Client: How does a binder grip a patch of small side chains and exposed backbone, bordered by charges? My target is a DUF2267 domain-containing protein from Micromonosporaceae.

Target: MNGLLTDDERLIVGAARRLGLILSSDWPDVAAHLLAQGADGKGVSELAGLPRAASPWLVDQLVPNVLAELGIQEMPVKEAGDLVARFVGQVARVRPEGDEFAAIRFLARLAPDLDYPGGFIGDAYYASEWLDCACHGNSPERDAAIALESALRTTDPLDIDAGLLQAVTTTWF

Starting 77-residue minibinder: SDLDPNYVLIVVKLRDGRVPRVLVPVDAERDSPEEILEKALEAIREVIEELIEKYGSDEGIESFRIRYGDASVYIRR

The predicted pose of the binder on its target:
């Protein structure tokens, strides 16, 4: 039985690409992880064969072909943001040495590019601005930030290979 | 849009999450298919020998992908 990409794996690759969260220099490693999962194709193989220092322009030309080969659908920016907010908890669990508000700070960085959406990203943006205030201490705002980070980190397990998750999310923290 | 015909791509997934990539140089104009296969097999042997030397066994290998042109082999342990 060939190892095929799960739905969650397709979604995280597609969402991270849509939001520009995968560096051109990381795509050869992402492609190698996809091949190692059982994915196959000429585009993904060509991409996996490139050095990390390959031209970003060449990489950017190959990526749409790779997505098409793997059945990774293009999605609206808002949907990509919602998916990233869903996945960030699993990323935080595999990188536990980060900032105690790492998921909040990451999602807050997305807010300007997404035109300040509501929901988890909007809440993260608000919390991040408060957390940067030099005058904070015990407060309802601090309690809310702690609760939000906890909620982001206690998502249900996603069906994503740990190595692929790490390769796709190098920029998240 | 295609892997360079002067290379065989070997991708090895290790159970610790690392995915080493090996590009095996071949001469697309002069090497026979048998010579290309032999070069790829030698490179695979070298990867396995390195793993045995460093870790005492090759049990850390989860899967291989070997690709050349339209040919592709995937082995999962």
């Amino acid at each position: 039985m060939n190892g095929l990409l799960t739905d969650d794996e397709r979604l995280i690759v597609g969402a991270a690409r849509r939001l520009g969260l995968i560096l051109s220099s990381d795509w050869p490693d992402v492609a190698a992880h996809l091949l190692a999962q059982g994915a196959d194709g000429k585009g993904v193989s060509e991409l996996a064969g490139l050095p990390r220092a390959a031209s970003p322009w060449l990489v950017d030309q190959l990526v749409p072909n790779v997505l098409a080969e793997l059945g990774i659908q293009e999605m609206p920016v808002k949907e990509a943001g919602d998916l990233v907010a869903r996945f960030v908890g699993q990323v935080a669990r595999v990188r536990p040495e980060g900032d105690e508000f790492a998921a909040i700070r990451f999602l807050a960085r997305l807010a300007p590019d997404l035109d300040y959406p509501g929901g988890f990203i909007g809440d993260a943006y608000y919390a991040s601005e408060w957390l940067d205030c030099a005058c904070h201490g015990n407060s309802p705002e601090r309690d809310a930030a702690i609760a939000l980070e906890s909620a982001l980190r206690t998502t249900d397990p996603l069906d994503i290979d740990a190595g692929l998750l790490q390769a796709v999310t190098t920029t998240w923290f | 849009s295609d892997l360079d015909p002067n290379y065989v791509l070997i991708v090895v997934k290790l159970r610790d999450g690392r995915v080493p990539r090996v590009l095996v140089p071949v001469d697309a104009e002069r090497d026979s298919p048998e010579e290309i296969l032999e070069k790829a097999l030698e490179a695979i042997r070298e990867v396995i020998e390195e793993l045995i030397e460093k870790y005492g066994s090759d049990e850390g290998i989860e899967s291989f992908r070997i690709r050349y042109g339209d040919a592709s082999v995937y082995i999962r342990r």

Consultant: It must fit closely while satisfying the polar groups it covers. Nothing here is measured in a lab: structures and outcomes alike are computed. We compare each variant with the incumbent, the best design so far. Substitutions are always in the binder.

Client: Asp2 hydrogen-bonds through its backbone to target Glu46, while Tyr74 lies against target Ala36 and Gly38, bonding to the former's backbone. How does Asp2→Pro with Tyr74→Gly compare with the start?

Consultant: It is predicted to fall short, with no reliable placement on the target. Proline lacks a backbone NH and glycine may loosen a strand, so either could be responsible.

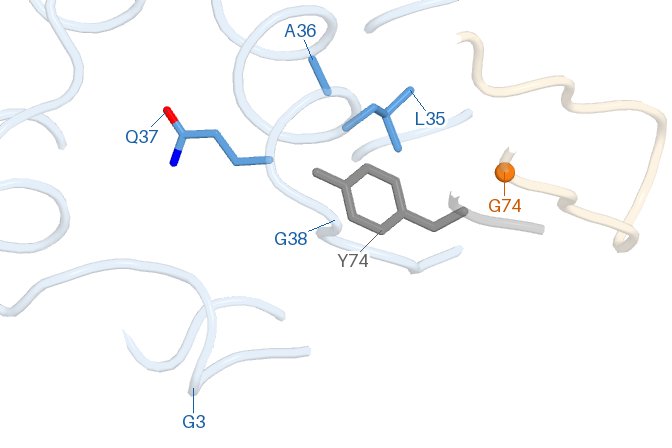
Tyr74→Gly near target Ala36 and Gly38, with the old side chain gray, the new residue orange and the target blue. These views use one predicted model apiece and draw its polar contacts as dashes; some don't hold up in repeat predictions, and the text doesn't count them.

Client: Arg67 forms a salt bridge with target Asp40 and touches Lys42 and Ser45. Does binding get worse or better with Asp2→Gly and Arg67→Leu?

Consultant: Better, the prediction says, and this becomes the incumbent. Gly2 keeps the backbone bond, while Leu67 meets target Leu35, whose backbone gains a bond from binder Arg65. Nonpolar contact may outweigh the polar links lost around target Asp40, though neither substitution is isolated.

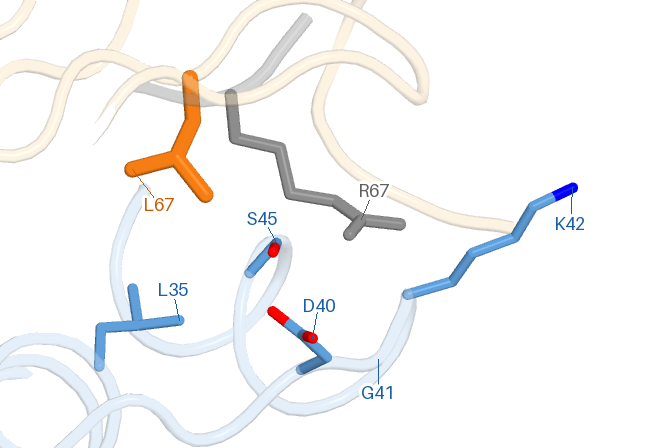
Arg67→Leu among target Leu35, Asp40, Lys42 and Ser45.

Client: Gly17 grazes target His33, and Val19 covers Ala32, His33 and Ala36. Arg21 rests on target Pro28 and Ala32, pairs with Asp29, and bonds to the backbone of Ala48 and Leu50. Do Gly17→Leu, Val19→Thr and Arg21→Ser make a better binder?

Consultant: No, a far poorer one is predicted, with no dependable binding arrangement. Serine probably cannot span arginine's network, and threonine brings a hydroxyl to a largely nonpolar contact.

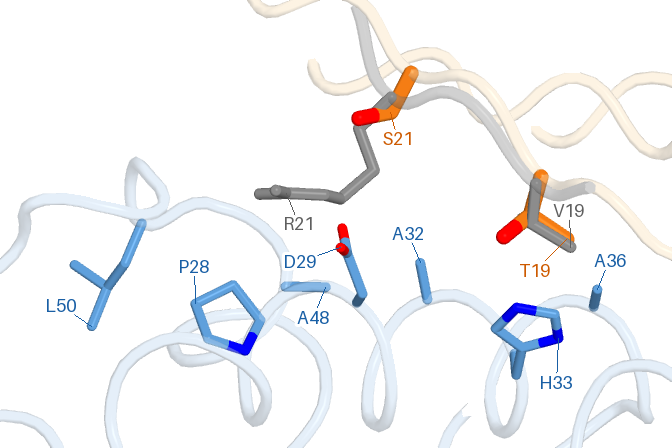
Arg21→Ser and Val19→Thr, overlaid on the earlier pose, near target Asp29, Ala32 and His33.

Client: Gly2 bonds to target Glu46, and Leu9, on the first strand, touches target Ala48. How does Gly2→Asp with Leu9→Ile compare?

Consultant: It falls far short in the prediction, and its placement is uncertain. The start accommodates Asp2, so I suspect isoleucine's branching near the backbone fits poorly here.

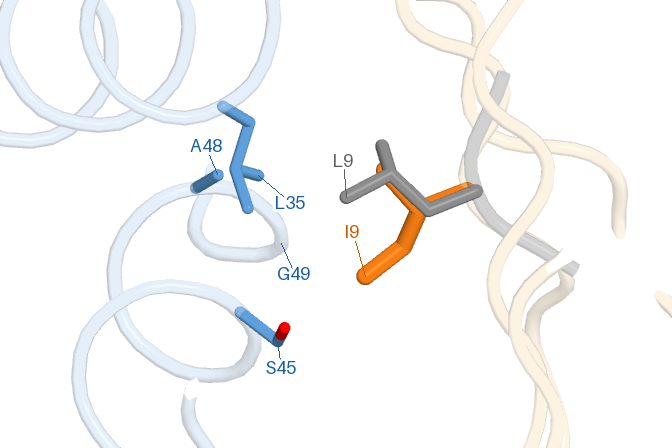
Leu9→Ile beside target Ser45, Ala48 and Gly49.

Client: Like Arg21, Arg65 joins a target carboxylate, Asp40, to target backbone, at Leu35 and Ala39. Is binding worse or better with Arg21→Gln and Arg65→Lys?

Consultant: Worse, as modelled. Gln21 bonds to the target backbone at Pro28 and Ala48, and Lys65 keeps the old backbone bonds, but both salt bridges disappear. That suggests charge pairing matters at one or both positions.

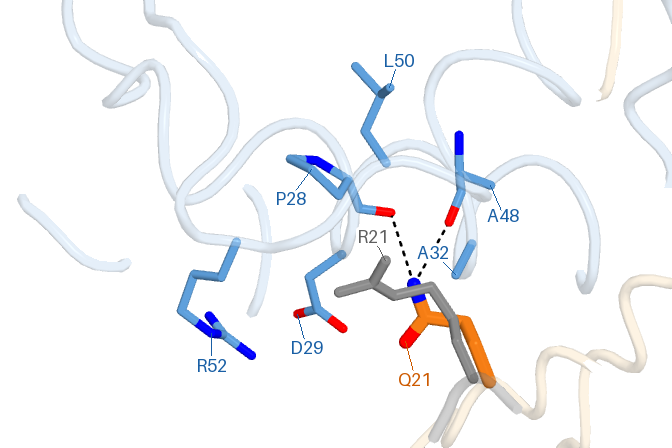
Arg21→Gln near target Pro28, Asp29 and Ala48.

Client: Leu3 brushes target Ser45, Glu46 and Gly49, while Lys13 lies on target Ala36 and bonds to Gln37. Is the Leu3→Arg, Lys13→Asn variant a better binder?

Consultant: No, it is expected to be much poorer, and no convincing complex emerges. Asparagine may be too short to replace lysine, or arginine may disturb the N-terminal loop.

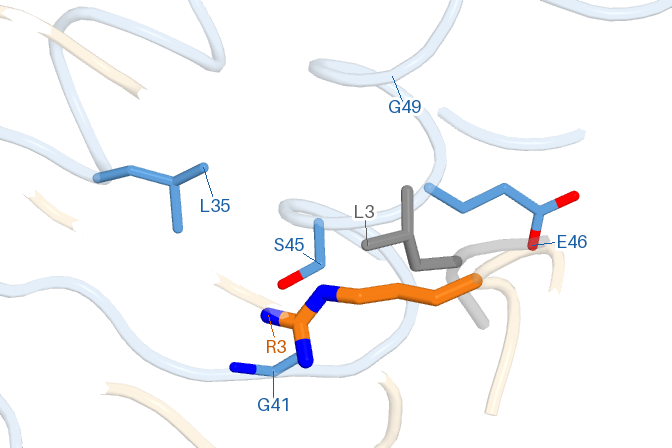
Leu3→Arg, overlaid on the earlier pose, near target Ser45, Glu46 and Gly49.

Client: In that same loop beside target Glu46, how does Gly2→Asp with Leu3→Asn compare?

Consultant: Its predicted affinity is below the incumbent's. Asn3 contacts target Glu46, but Asp2 loses the backbone bond and only skims target Lys42. The more polar loop may sit less well.

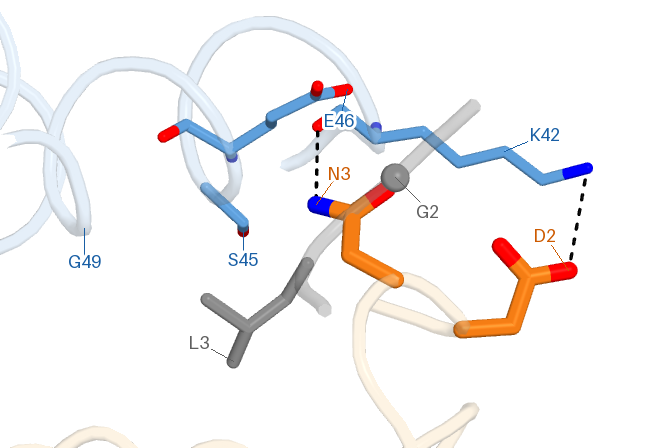
Leu3→Asn and Gly2→Asp beside target Lys42 and Glu46.

Client: Leu23, on the second strand, touches target Gly49. Binder Tyr7 and the helix residue Leu51 have no steady target partner. Do Tyr7→Ile, Leu23→Arg and Leu51→Met weaken or strengthen binding?

Consultant: They are predicted to strengthen it, and all three carry forward. Arg23 bonds to the backbone of target Gly49 and lies against Pro51, while binder Leu3 settles onto target Ser45. Those contacts may help, but so might the other two substitutions, acting through the fold.

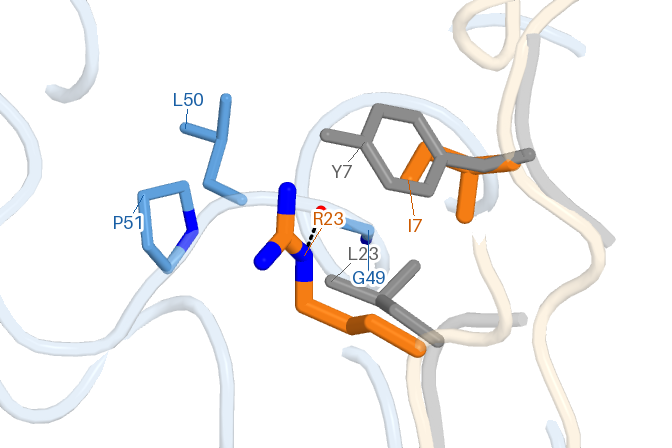
Leu23→Arg and Tyr7→Ile with target Gly49, Leu50 and Pro51.

Client: Arg23 holds those contacts, and Tyr74 now only grazes target Ala36. Do Arg23→Ile and Tyr74→Val give a better binder?

Consultant: Yes, far better by prediction, making it the incumbent. Ile23 only skims target Gly49 through Pro51, Val74 has no steady contact, and binder Ile7 now reaches target Gly49. These contacts hardly explain so large a gain. Both new residues favor strands, so they may steady the sheet.

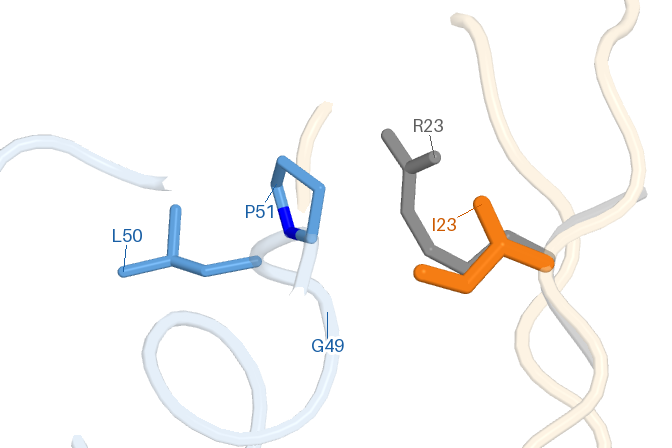
Arg23→Ile beside target Gly49, Leu50 and Pro51.

Client: On the first strand, Val11 covers target Ala32, Leu35 and Ala36, and Lys13 meets target Ala36 and Gln37. How does Val11→Ile with Lys13→Met compare?

Consultant: Its computed affinity closely matches that of the incumbent, which stays. Ile11 keeps target Ala32 and Leu35, and Met13 keeps Ala36 without the Gln37 bond. Lysine's carbon chain may matter more here than its charge.

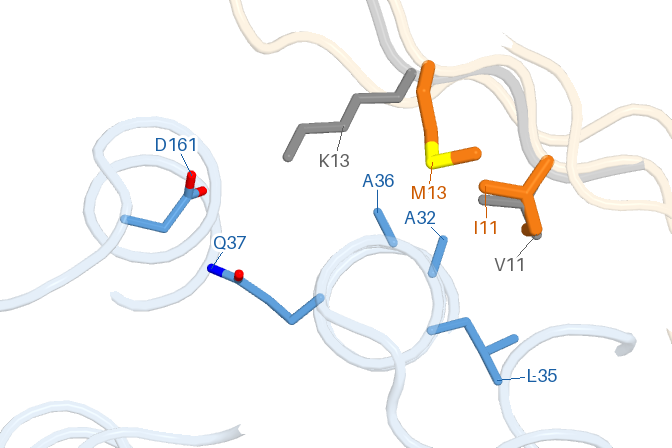
Val11→Ile and Lys13→Met over target Ala32, Leu35, Ala36 and Gln37.

Client: Gly2 bonds to target Glu46, Arg21 pairs with target Asp29, and Leu67 touches target Leu35. Is binding worse or better with Gly2→His, Arg21→Met and Leu67→Thr?

Consultant: Much worse, according to the prediction, with no trustworthy pose. Methionine cannot reproduce arginine's polar bonds, and threonine offers less nonpolar surface than leucine. Any of the three substitutions could contribute.

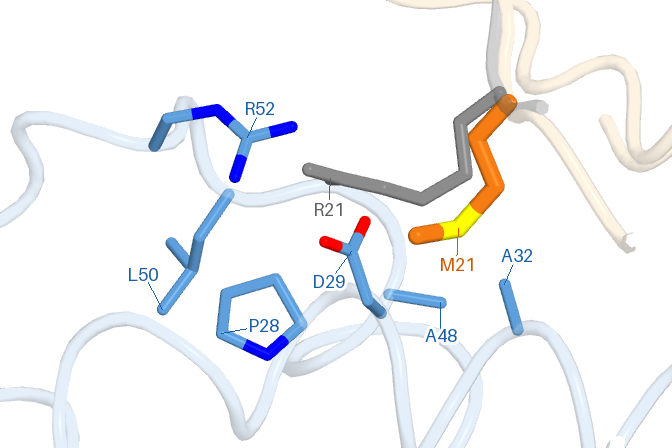
Arg21→Met, overlaid on the earlier pose, near target Asp29, Ala48 and Leu50.

Client: With Gly2 at target Glu46 and Ile23 lightly touching target Gly49 through Pro51, do Gly2→Ser and Ile23→Leu make a better binder?

Consultant: No, they are predicted to be on par, so the incumbent remains. Ser2 keeps the backbone bond and adds target Lys42. Leu23 sits against target Gly49 and Pro51, but binder Ile7 loses its contact. The gains and losses may cancel.

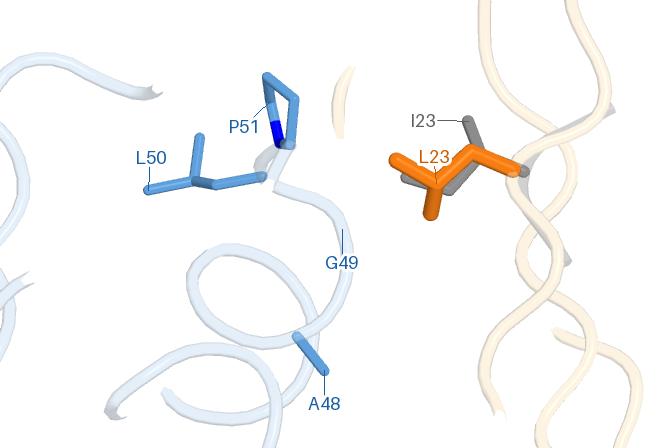
Ile23→Leu beside target Gly49 and Pro51.

Client: Next to Gly2 and its backbone bond, Leu3 rests on target Ser45, while Ala71 has no steady target partner. How do Gly2→Ser, Leu3→Ser and Ala71→Glu compare?

Consultant: Their modelled binding falls far short. Ser3 touches target Glu46, but binder Ser2 and Ile7 lose contact, and Glu71 makes none. Since Ser2 is tolerated in the previous variant, the likelier causes are losing Leu3 or adding negative charge against an acidic target.

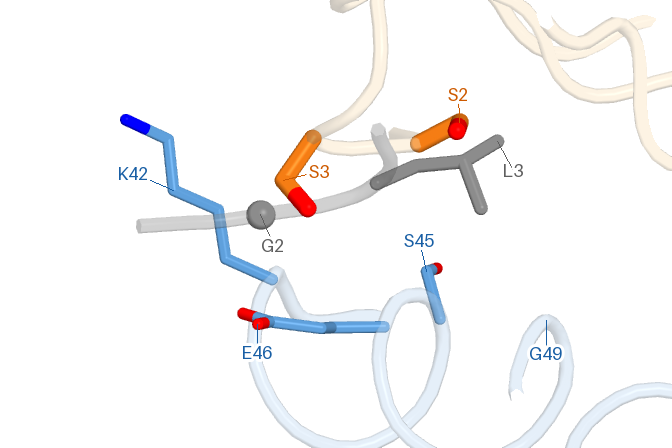
Leu3→Ser and Gly2→Ser near target Ser45 and Glu46.

Client: Lys13 bonds to target Gln37, and Arg21 links target Asp29 to nearby backbone. Does binding get worse or better with Lys13→Met and Arg21→Ile?

Consultant: Far worse is the expectation, and the binder finds no clear placement. Met13 is tolerated alongside Ile11, which points to the loss of arginine's reach and charge at position 21.

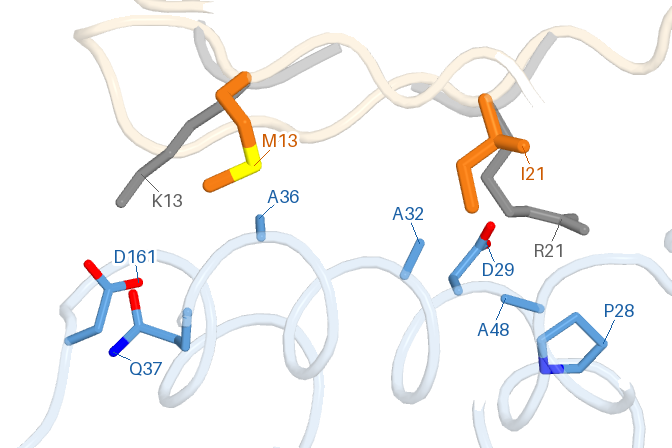
Arg21→Ile and Lys13→Met, overlaid on the earlier pose, near target Asp29, Ala36 and Gln37.

Client: Leu9 now covers target Ala48 and Gly49, and Gly2 still meets target Glu46. Is Gly2→Leu with Leu9→Pro a better binder?

Consultant: No, it is predicted to be far poorer, with no reliable contacts to inspect. Proline probably disrupts the first strand's hydrogen bonding, though Leu2 may also carry a cost.

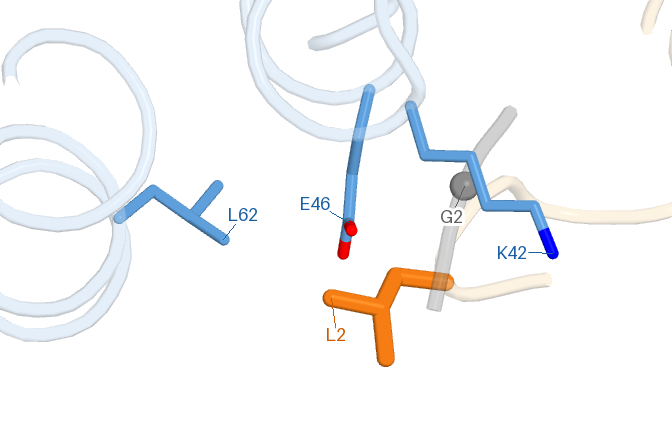
Gly2→Leu, overlaid on the earlier pose, near target Lys42 and Glu46.

Client: Leu3, Lys13 and Leu67 touch target Ser45, Ala36 and Leu35, respectively. How do Leu3→Lys, Lys13→Arg and Leu67→Asp compare?

Consultant: They fall far below the incumbent in predicted affinity, leaving the pose unresolved. Asp67 would put a charge beside target Leu35 and might repel target Asp40, but its share cannot be separated.

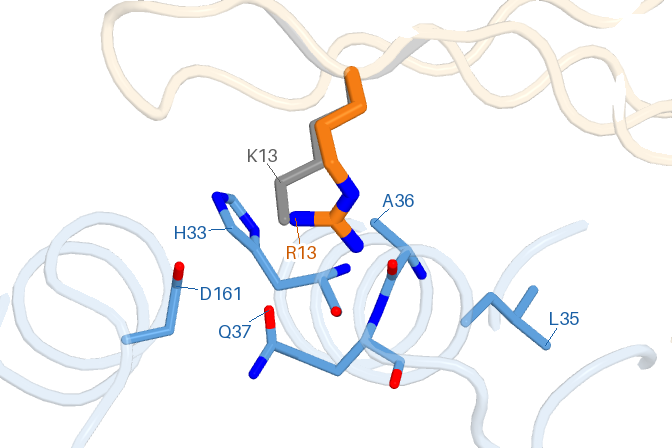
Lys13→Arg, overlaid on the earlier pose, near target Ala36, Gln37 and Asp161.

Client: Which design ranks best overall?

Consultant: The one carrying Asp2→Gly, Tyr7→Ile, Leu23→Ile, Leu51→Met, Arg67→Leu and Tyr74→Val. It is predicted to bind far better than the start, with a confidently modelled interface.

Final design: SGLDPNIVLIVVKLRDGRVPRVIVPVDAERDSPEEILEKALEAIREVIEEMIEKYGSDEGIESFRILYGDASVVIRR

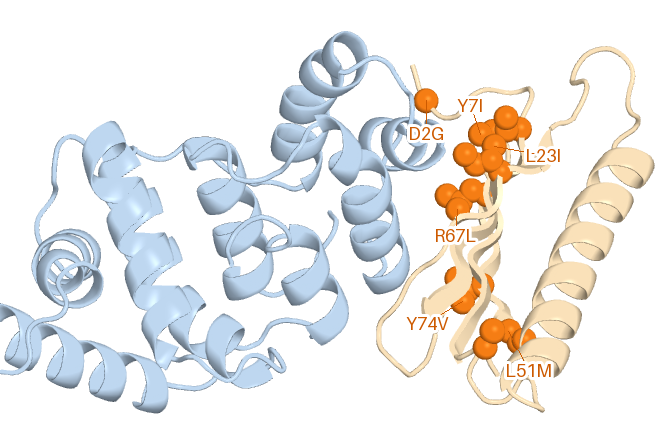
The final complex, with the target pale blue, the binder pale orange and side chains that differ from the start as orange spheres.

Client: So what does this target want from a binder?

Consultant: The predictions favor a largely nonpolar sheet face anchored by long, positively charged side chains. Binder Arg21 has the strongest case: it ties target Asp29 to the backbone of Ala48 and Leu50, and every variant replacing it fares worse, though always alongside other substitutions. Binder Arg65 plays a similar part at target Asp40, on thinner evidence.

Between these anchors, binder Val11, Val19 and Leu67 cover the target helix from Ala32 to Ala36, while binder Leu3, Ile7 and Leu9 cover target Ser45, Ala48 and Gly49. Aliphatic side chains appear to suit both surfaces. In the binder, position 13 accepts a long chain such as lysine or methionine, and position 2 suits glycine or serine with its backbone bonded to target Glu46. Isoleucine at 23 and valine at 74 are favored together despite making little contact.

The predictions argue against removing the arginine anchors, putting proline or glycine into the strands, or making binder positions 3 and 67 polar. Even isoleucine in place of Leu9 deserves caution.